Researcher: The target is the alkyl hydroperoxide reductase AhpD from Caulobacter vibrioides: MSIEALRARLPDYAHDLGTNLALLVDDPALDPEARWGCFVASACAVGEPQTLRAIDAAATAAGLTAEANRAARKAAAMMAMTNVYFRAVHLMEGAAYQALPCRLRLNRLAHAGARGVTYDLSCVAVSAINGCGACLDSHEADLRGRGVEPTQIQAALRIAAVVSAVARTLAAEAALHPQNLEI

The starting binder is a nanobody: DVQLVESGGGLVQPGGSLRLSCAASGFTFSLALMGWFRQAPGKEREFIGAINLLSGYTYYADSEQGRFTISRDNSKNTLYLQMNSLRPEDTAVYYCAKRRRGGYDRDDPNSYDYWGQGTLVTVSS

Predicted complex (target, then binder):
Amino acid sequence: MSIEALRARLPDYAHDLGTNLALLVDDPALDPEARWGCFVASACAVGEPQTLRAIDAAATAAGLTAEANRAARKAAAMMAMTNVYFRAVHLMEGAAYQALPCRLRLNRLAHAGARGVTYDLSCVAVSAINGCGACLDSHEADLRGRGVEPTQIQAALRIAAVVSAVARTLAAEAALHPQNLEI
Amino acid sequence: DVQLVESGGGLVQPGGSLRLSCAASGFTFSLALMGWFRQAPGKEREFIGAINLLSGYTYYADSEQGRFTISRDNSKNTLYLQMNSLRPEDTAVYYCAKRRRGGYDRDDPNSYDYWGQGTLVTVSS
Repeated sequence: MSIEALRARLPDYAHDLGTNLALLVDDPALDPEARWGCFVASACAVGEPQTLRAIDAAATAAGLTAEANRAARKAAAMMAMTNVYFRAVHLMEGAAYQALPCRLRLNRLAHAGARGVTYDLSCVAVSAINGCGACLDSHEADLRGRGVEPTQIQAALRIAAVVSAVARTLAAEAALHPQNLEI
Repeated sequence: DVQLVESGGGLVQPGGSLRLSCAASGFTFSLALMGWFRQAPGKEREFIGAINLLSGYTYYADSEQGRFTISRDNSKNTLYLQMNSLRPEDTAVYYCAKRRRGGYDRDDPNSYDYWGQGTLVTVSS
């Protein structure tokens, strides 16, 4: 399954999503590992089966290693917890919740090996999808301090936006037309 | 009201170890970026290392690599500095600091907007 096959599944009204998807897979703003990591993490964050399977296959075909793929899946899983919790804490007007210890296990949030920025860019992509502004600010400040440029962070955000839109479009179409979309 | 309180300083013999604590309040600890600095008498404030409290990633000044370890306990909103193989030249007031929004240079004191009062470490025979 390829990115082209995924694009072909989009309904006519979503043509721009298909065009954007094609442009983003070749966007040089991120090196291929970071780029495909953000794609995989974004697809995991939404969880639509057709999008996830197609992106996983395309990432593998593009040479994304099993280790990098696992890191992207970890980013989605860990941010699913932290994005919900910290978004809630920062949406509430009461200051007490920001001051309280969170008391969630966070000791394994970092990806083992702590080198490179691929995992953290995937965390940005997922945090954008899940809408945690405080999480985004934290990741952005850390990445910038490690030498990542705003254009690289922007590229992760563009991947998150397009993959999320594609996945949600296909989920809606599958729900409305289950025999036409399920293979 | 952001507040940072260092503790655990004291007198220690050369070759000894000491663990400093930084108790934090007034902000979401687990999302913060933080650093450790020190200031010896008559000298500028010197960067030791920084940590992302969410991920656990650490970055150390070249001069301190290998002897000092930064860690945290998110259940206690507490940042730690473990110092081993202490030398007389490590004698200084030690500070924890919180990174400000838009503060991107991890080793620049101007990237930090809140500081503790400091804890004195004296290394001598």

Where does it sit?

Modeller: On a largely helical site. With each chain numbered sequentially, CDR1 lies against target F86 and H90, CDR2 near target A110 and D142, and CDR3 along target D137 to R146. All structures and outcomes here come from computation, not experiment. Each candidate is compared with the template, the best design so far.

Researcher: Does L33→R with S55→T weaken or strengthen the binder's grip?

Modeller: It weakens the predicted grip greatly. Binder L33 rests against target A141 and D142, and binder S55 against target A110. The new contacts are unknown. Arginine may be too long for that space, but neither swap is isolated.

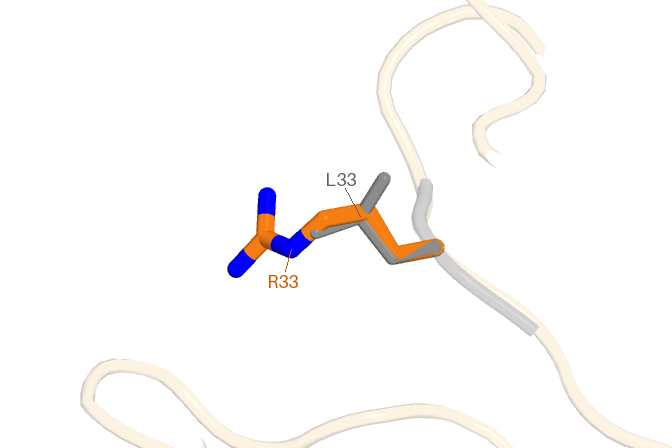
L33→R with the old binder laid onto the new pose, old side chain gray and new orange; target residues, otherwise blue, are too distant to draw. Only one of the repeated predictions is pictured each time, with dashes for its possible hydrogen bonds; a bond that most other predictions lack is treated as absent in the text.

Researcher: Rate S30→V with L54→W as positive, negative or null for affinity.

Modeller: Null, by prediction, so the template stays. In CDR1, valine keeps serine's contact with target F86 and adds L106. In CDR2, tryptophan trades leucine's contact with target L109 for M79, T82 and L106. The added hydrophobic surface brings no evident benefit.

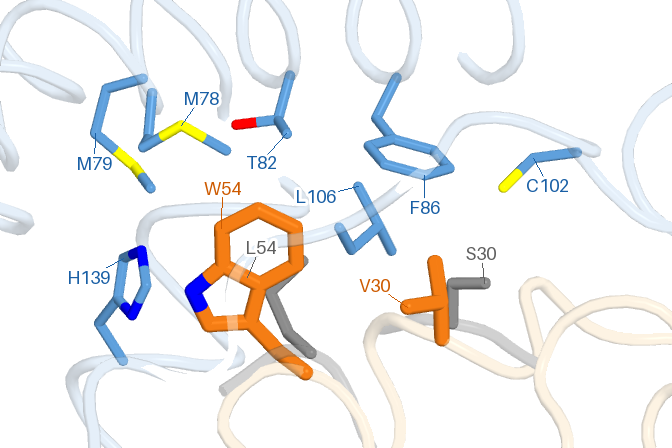
L54→W and S30→V, with target M79, T82, F86 and L106.

Researcher: Would L31→I disrupt binding?

Modeller: No, it slightly enhances predicted binding and enters the template. This CDR1 residue still meets target F86, A134 and C135. Its backbone hydrogen bond to target S138 goes, while binder N52 gains bonds to that serine. Branching nearer the backbone may subtly reseat the loops.

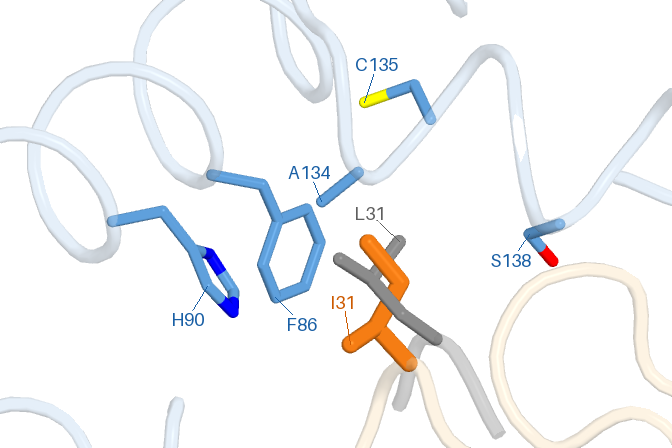
L31→I, with target F86, A134, C135 and S138.

Researcher: Does L53→G with Y57→N help or hurt?

Modeller: It hurts in the model, and both CDR2 swaps are dropped. Binder Y57 lies against target A110 and bonds to H111 and D120; asparagine bonds to target D142 instead. Position 53 has no lasting target contact either way, though glycine could loosen the loop.

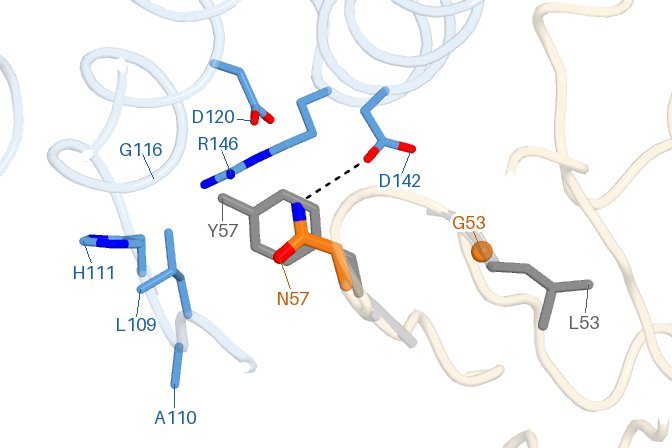
Y57→N and L53→G, with target A110, H111, D120 and D142.

Researcher: True or false: S30→F with R101→Y would cost some binding.

Modeller: True, and the predicted loss is large. Binder S30 only grazes the target, while R101 in CDR3 forms a salt bridge with target D137. Tyrosine cannot supply that charge, but this candidate cannot be placed reliably, so its contacts are unknown.

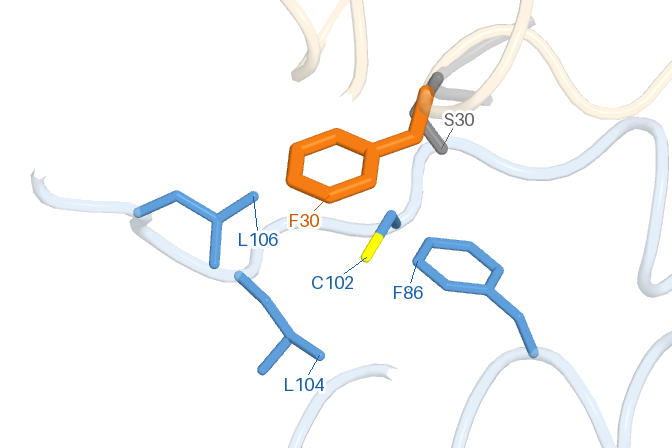
S30→F, with target F86, C102, L104 and L106.

Researcher: Does S30→F alone weaken or strengthen the grip?

Modeller: It weakens the computed grip, though less severely. The ring presses on target F86, C102 and L106, which serine only brushes, but binder I31 loses target C135 and binder L54 loses target T82. Its bulk may displace its neighbours. The comparison also suggests R101→Y adds harm in the previous pair.

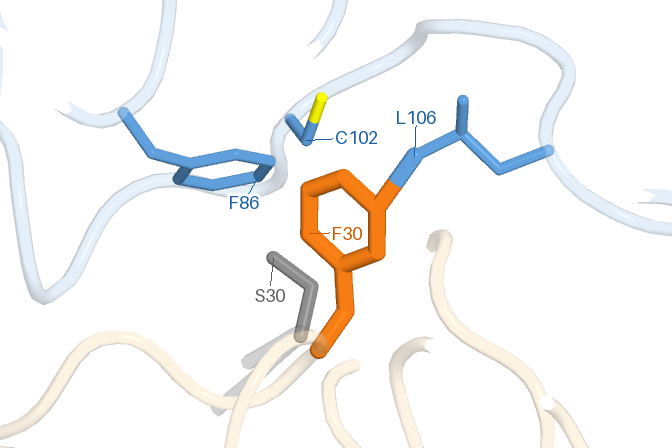
S30→F, with target F86, C102 and L106.

Researcher: How do you rate S55→T with R101→K for affinity?

Modeller: Most likely null, the model says, and neither is kept. Lysine preserves the salt bridge to target D137. Threonine keeps serine's backbone bond to target A110, but both it and binder N52 lose hydrogen bonds to target D142.

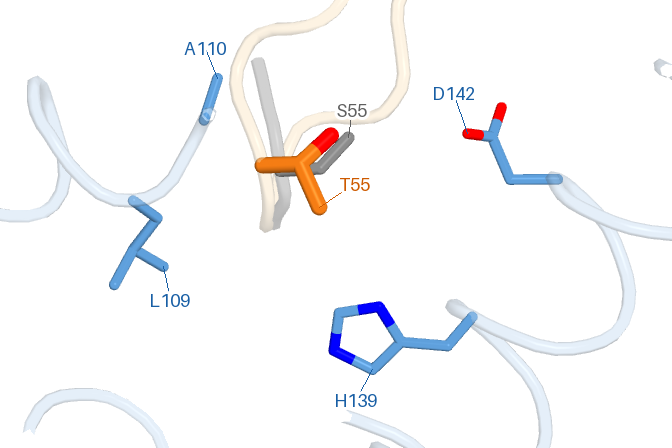
S55→T, with target L109, A110, H139 and D142.

Researcher: Would S30→G with Y57→N disrupt binding?

Modeller: No, predicted binding improves, and both join the template. Glycine, like serine, hardly meets the target. Asparagine gives up tyrosine's packing but bonds to both target D120 and D142, a natural role for an amide between carboxylates. Binder I31 also regains its backbone bond to target S138. Since Y57→N fares worse alongside L53→G, its partner swap seems to matter.

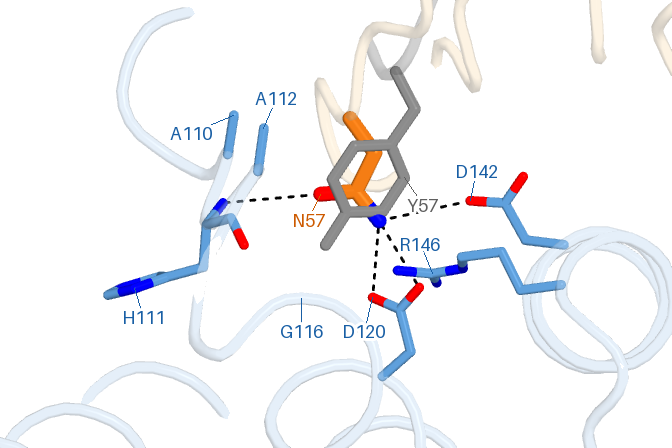
Y57→N, with target A110, H111, D120, D142 and R146.

Researcher: Does G56→L with D107→P help or hurt?

Modeller: It is predicted to hurt, so the template stands. In CDR2, glycine skims target A110, whereas leucine contacts N107, L109 and A110. Binder position 107, in CDR3, has no stable contact before or after. Binder Y59 loses its bond to target D142, which may outweigh the new packing.

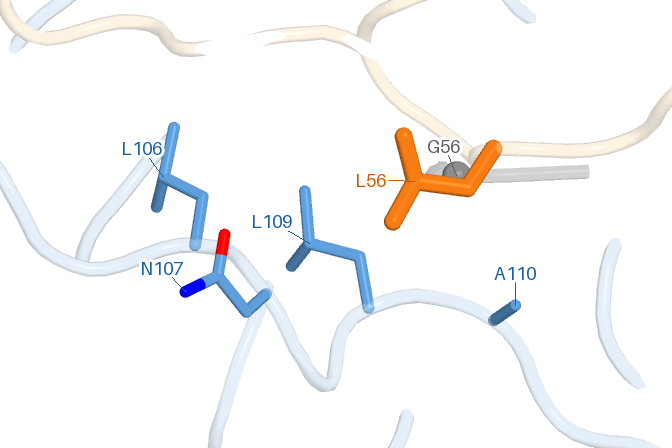
G56→L, with target L106, N107, L109 and A110.

Researcher: True or false: G30→S, S55→T and G56→L together would cost binding.

Modeller: True, modelled binding is lost. All three positions go from glancing to closer contact: serine with target F86, threonine with target A110, H139 and D142, and leucine with target N107. But binder I31 loses its bond to target S138, and binder L54 leaves target F86. Local gains may come at the expense of overall fit.

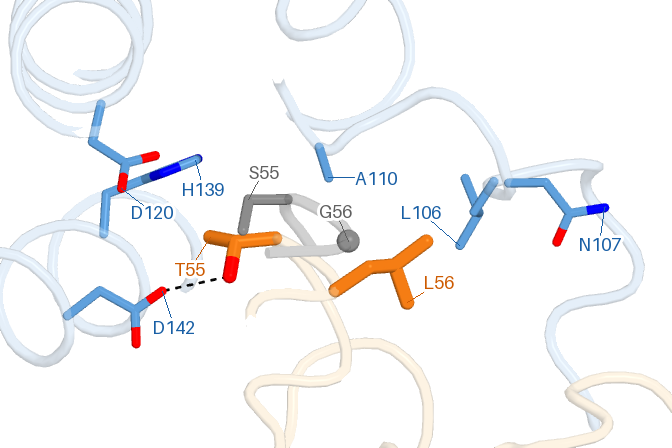
S55→T and G56→L, with target N107, A110, H139 and D142.

Researcher: Is the grip weaker or stronger with T28→I and R106→W?

Modeller: Weaker, as computed. In CDR1, isoleucine adds contacts with target V89 and Q98 but lacks the hydroxyl for threonine's bond to H90. In CDR3, arginine skims target G145 and R146, while tryptophan engages A141. The whole binder shifts, making blame hard to assign.

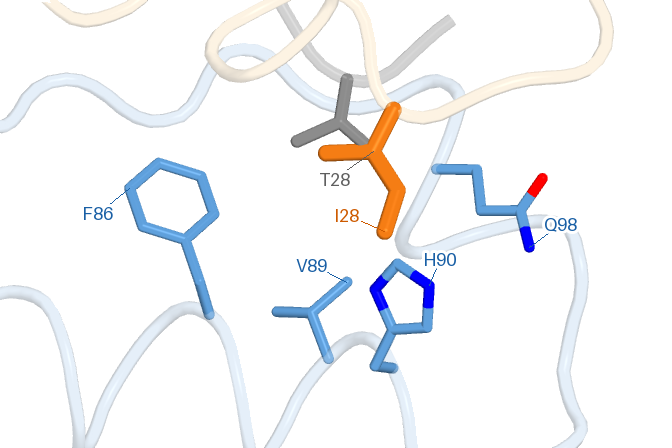
T28→I, with target F86, V89, H90 and Q98.

Researcher: Rate N57→R with Y104→L: positive, negative or null?

Modeller: Strongly negative for predicted affinity. Arginine forms a salt bridge with target D120, but loses the bond to D142 and approaches the positive target R146. In CDR3, leucine retains only target R144, surrendering tyrosine's hydrogen bond to E140 and its packing against E140 and A141. Either swap could be costly.

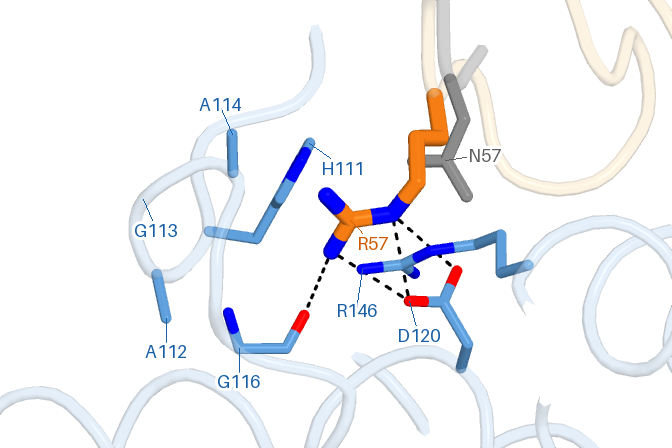
N57→R, with target H111, G116, D120 and R146.

Researcher: Would F27→T with L33→Y disrupt binding?

Modeller: Yes, severely, by prediction. In CDR1, F27 only brushes target Q98, while L33 sits on target A141 and D142. No dependable arrangement emerges after the swaps. Tyrosine might crowd the helix, or losing phenylalanine might unsettle the binder's loop.

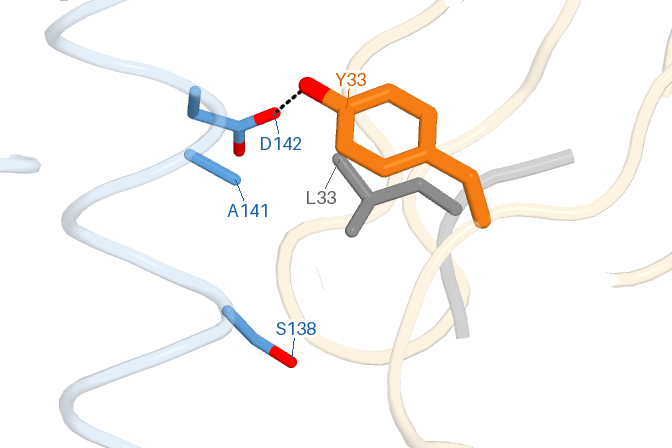
L33→Y, with target S138, A141 and D142.

Researcher: Does T28→Q with N57→Y help or hurt?

Modeller: It hurts predicted binding. Glutamine bonds to the backbone of target F86 in place of threonine's bond to H90. Tyrosine covers target H111, G116, D120 and R146 but forfeits asparagine's bonds to the aspartates, and binder Y59 loses target D142. That polar network may be worth more than the packing.

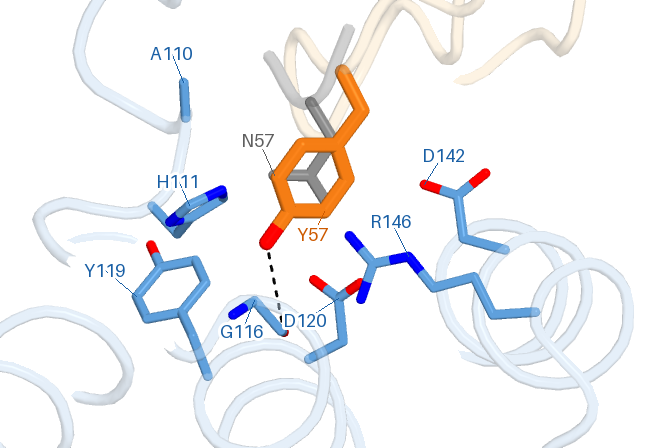
N57→Y, with target H111, G116, D120, D142 and R146.

Researcher: True or false: I31→V with R101→K would cost binding.

Modeller: False; a slight gain is predicted, and this becomes the template. Valine loses target H90 but keeps F86, A134 and the backbone bond to S138. Lysine still pairs with target D137, and binder L54 picks up target M79. These conservative swaps leave no clear cause for the gain.

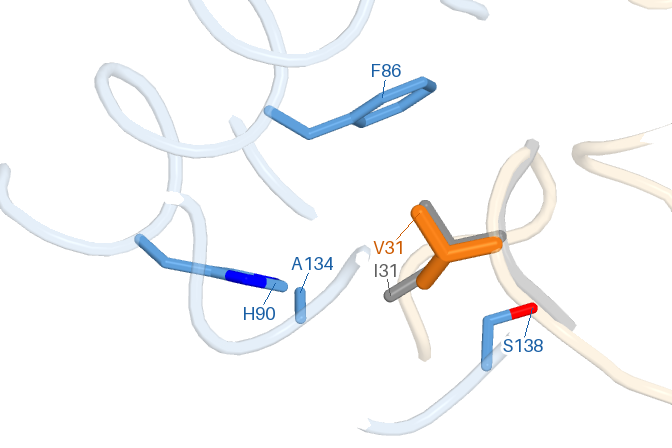
I31→V, with target F86, H90, A134 and S138.

Researcher: Do V31→L and S55→T weaken or strengthen the grip?

Modeller: They weaken it in the model. Leucine adds target H90 and C135, and threonine settles against target Y119, which serine only grazes. However, binder N52 loses its bonds to target S138. Those appear earlier with L31→I, so leucine may be the cause.

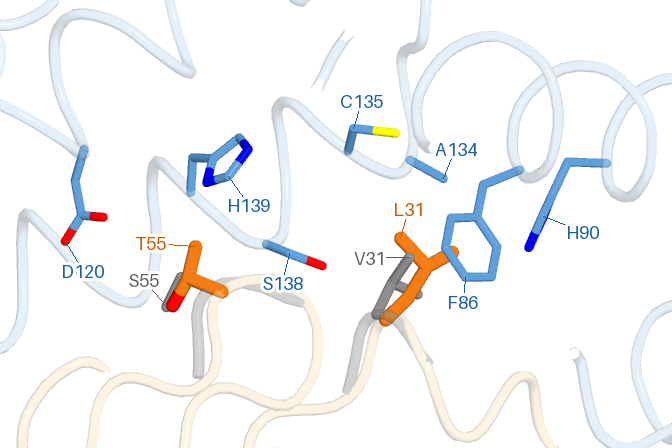
V31→L and S55→T, with target F86, H90, C135, S138 and H139.

Researcher: What is your rating for V31→I with G56→L?

Modeller: Positive for expected affinity, and both enter the template. Isoleucine keeps valine's contacts. Leucine lies against target L106 and R108, where glycine scarcely reaches R108. That nonpolar packing, with no contacts lost elsewhere, may explain the gain, whereas both earlier candidates carrying G56→L sacrifice other contacts.

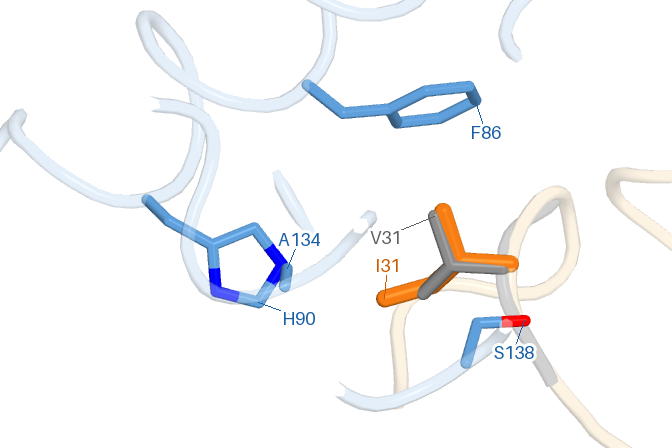
V31→I, with target F86, H90, A134 and S138.

Researcher: Would M34→L, R106→F and D107→P disrupt binding?

Modeller: No, they enhance predicted binding, and all are kept. Phenylalanine rests on target G145, replacing arginine's hydrogen bond to that backbone and removing a positive charge near target R146. Binder R99 gains target A141 as binder L33 loses its contacts. Binder positions 34, in CDR1, and 107 make no persistent contact before or after, but could shape their loops, so the credit cannot be divided.

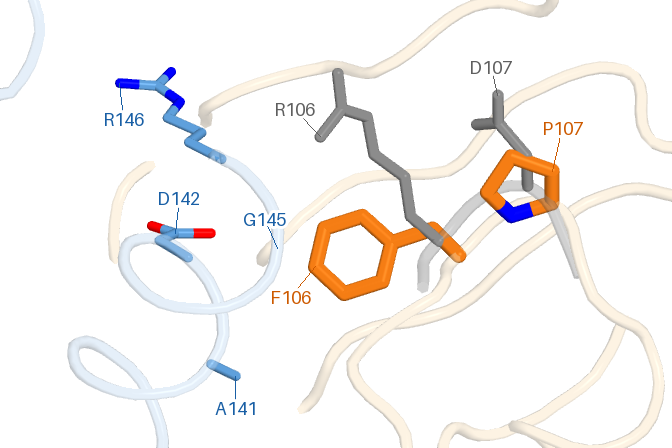
R106→F and D107→P, with target A141, D142, G145 and R146.

Researcher: Which design is best overall?

Modeller: That last candidate, predicted to be far better than the start, with a confidently modelled interface. It carries S30→G, L31→I, M34→L, G56→L, Y57→N, R101→K, R106→F and D107→P: DVQLVESGGGLVQPGGSLRLSCAASGFTFGIALLGWFRQAPGKEREFIGAINLLSLNTYYADSEQGRFTISRDNSKNTLYLQMNSLRPEDTAVYYCAKRRKGGYDFPDPNSYDYWGQGTLVTVSS

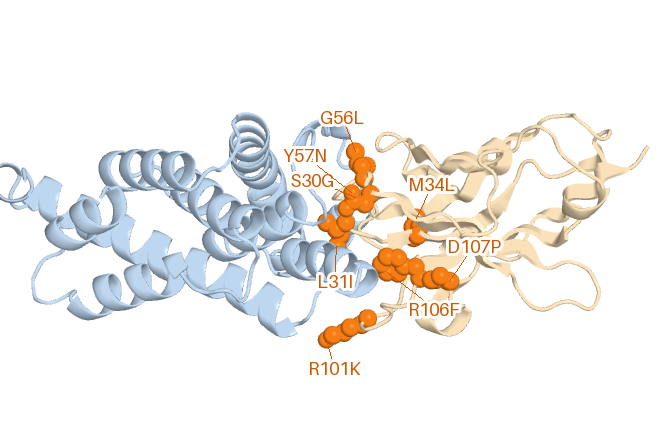
The final complex, target pale blue and binder pale orange, with side chains that differ from the start as orange spheres.

Researcher: What does this target want from a binder?

Modeller: The predictions favor a polar centre flanked by hydrophobic packing. Binder N52, S55, N57 and Y59 all hydrogen-bond to target D142, with N57 also reaching target D120 and R146. Around them, binder I31 and L54 cover target F86, and binder L56 meets target L106 and R108, apparently useful only when neighbouring contacts survive. Hydroxyls suit binder positions 28 and 104, facing target H90 and E140, and phenylalanine suits binder 106. Glycine is favored at binder 30 and a positive charge at 101, although that salt bridge is not among the final contacts.

The predictions disfavor phenylalanine at binder 30. Less certainly, because the swaps come in combinations, they argue against arginine or tyrosine at 33, glycine at 53, threonine at 55, arginine at 57 and leucine at 104, and against extra packing that costs existing hydrogen bonds.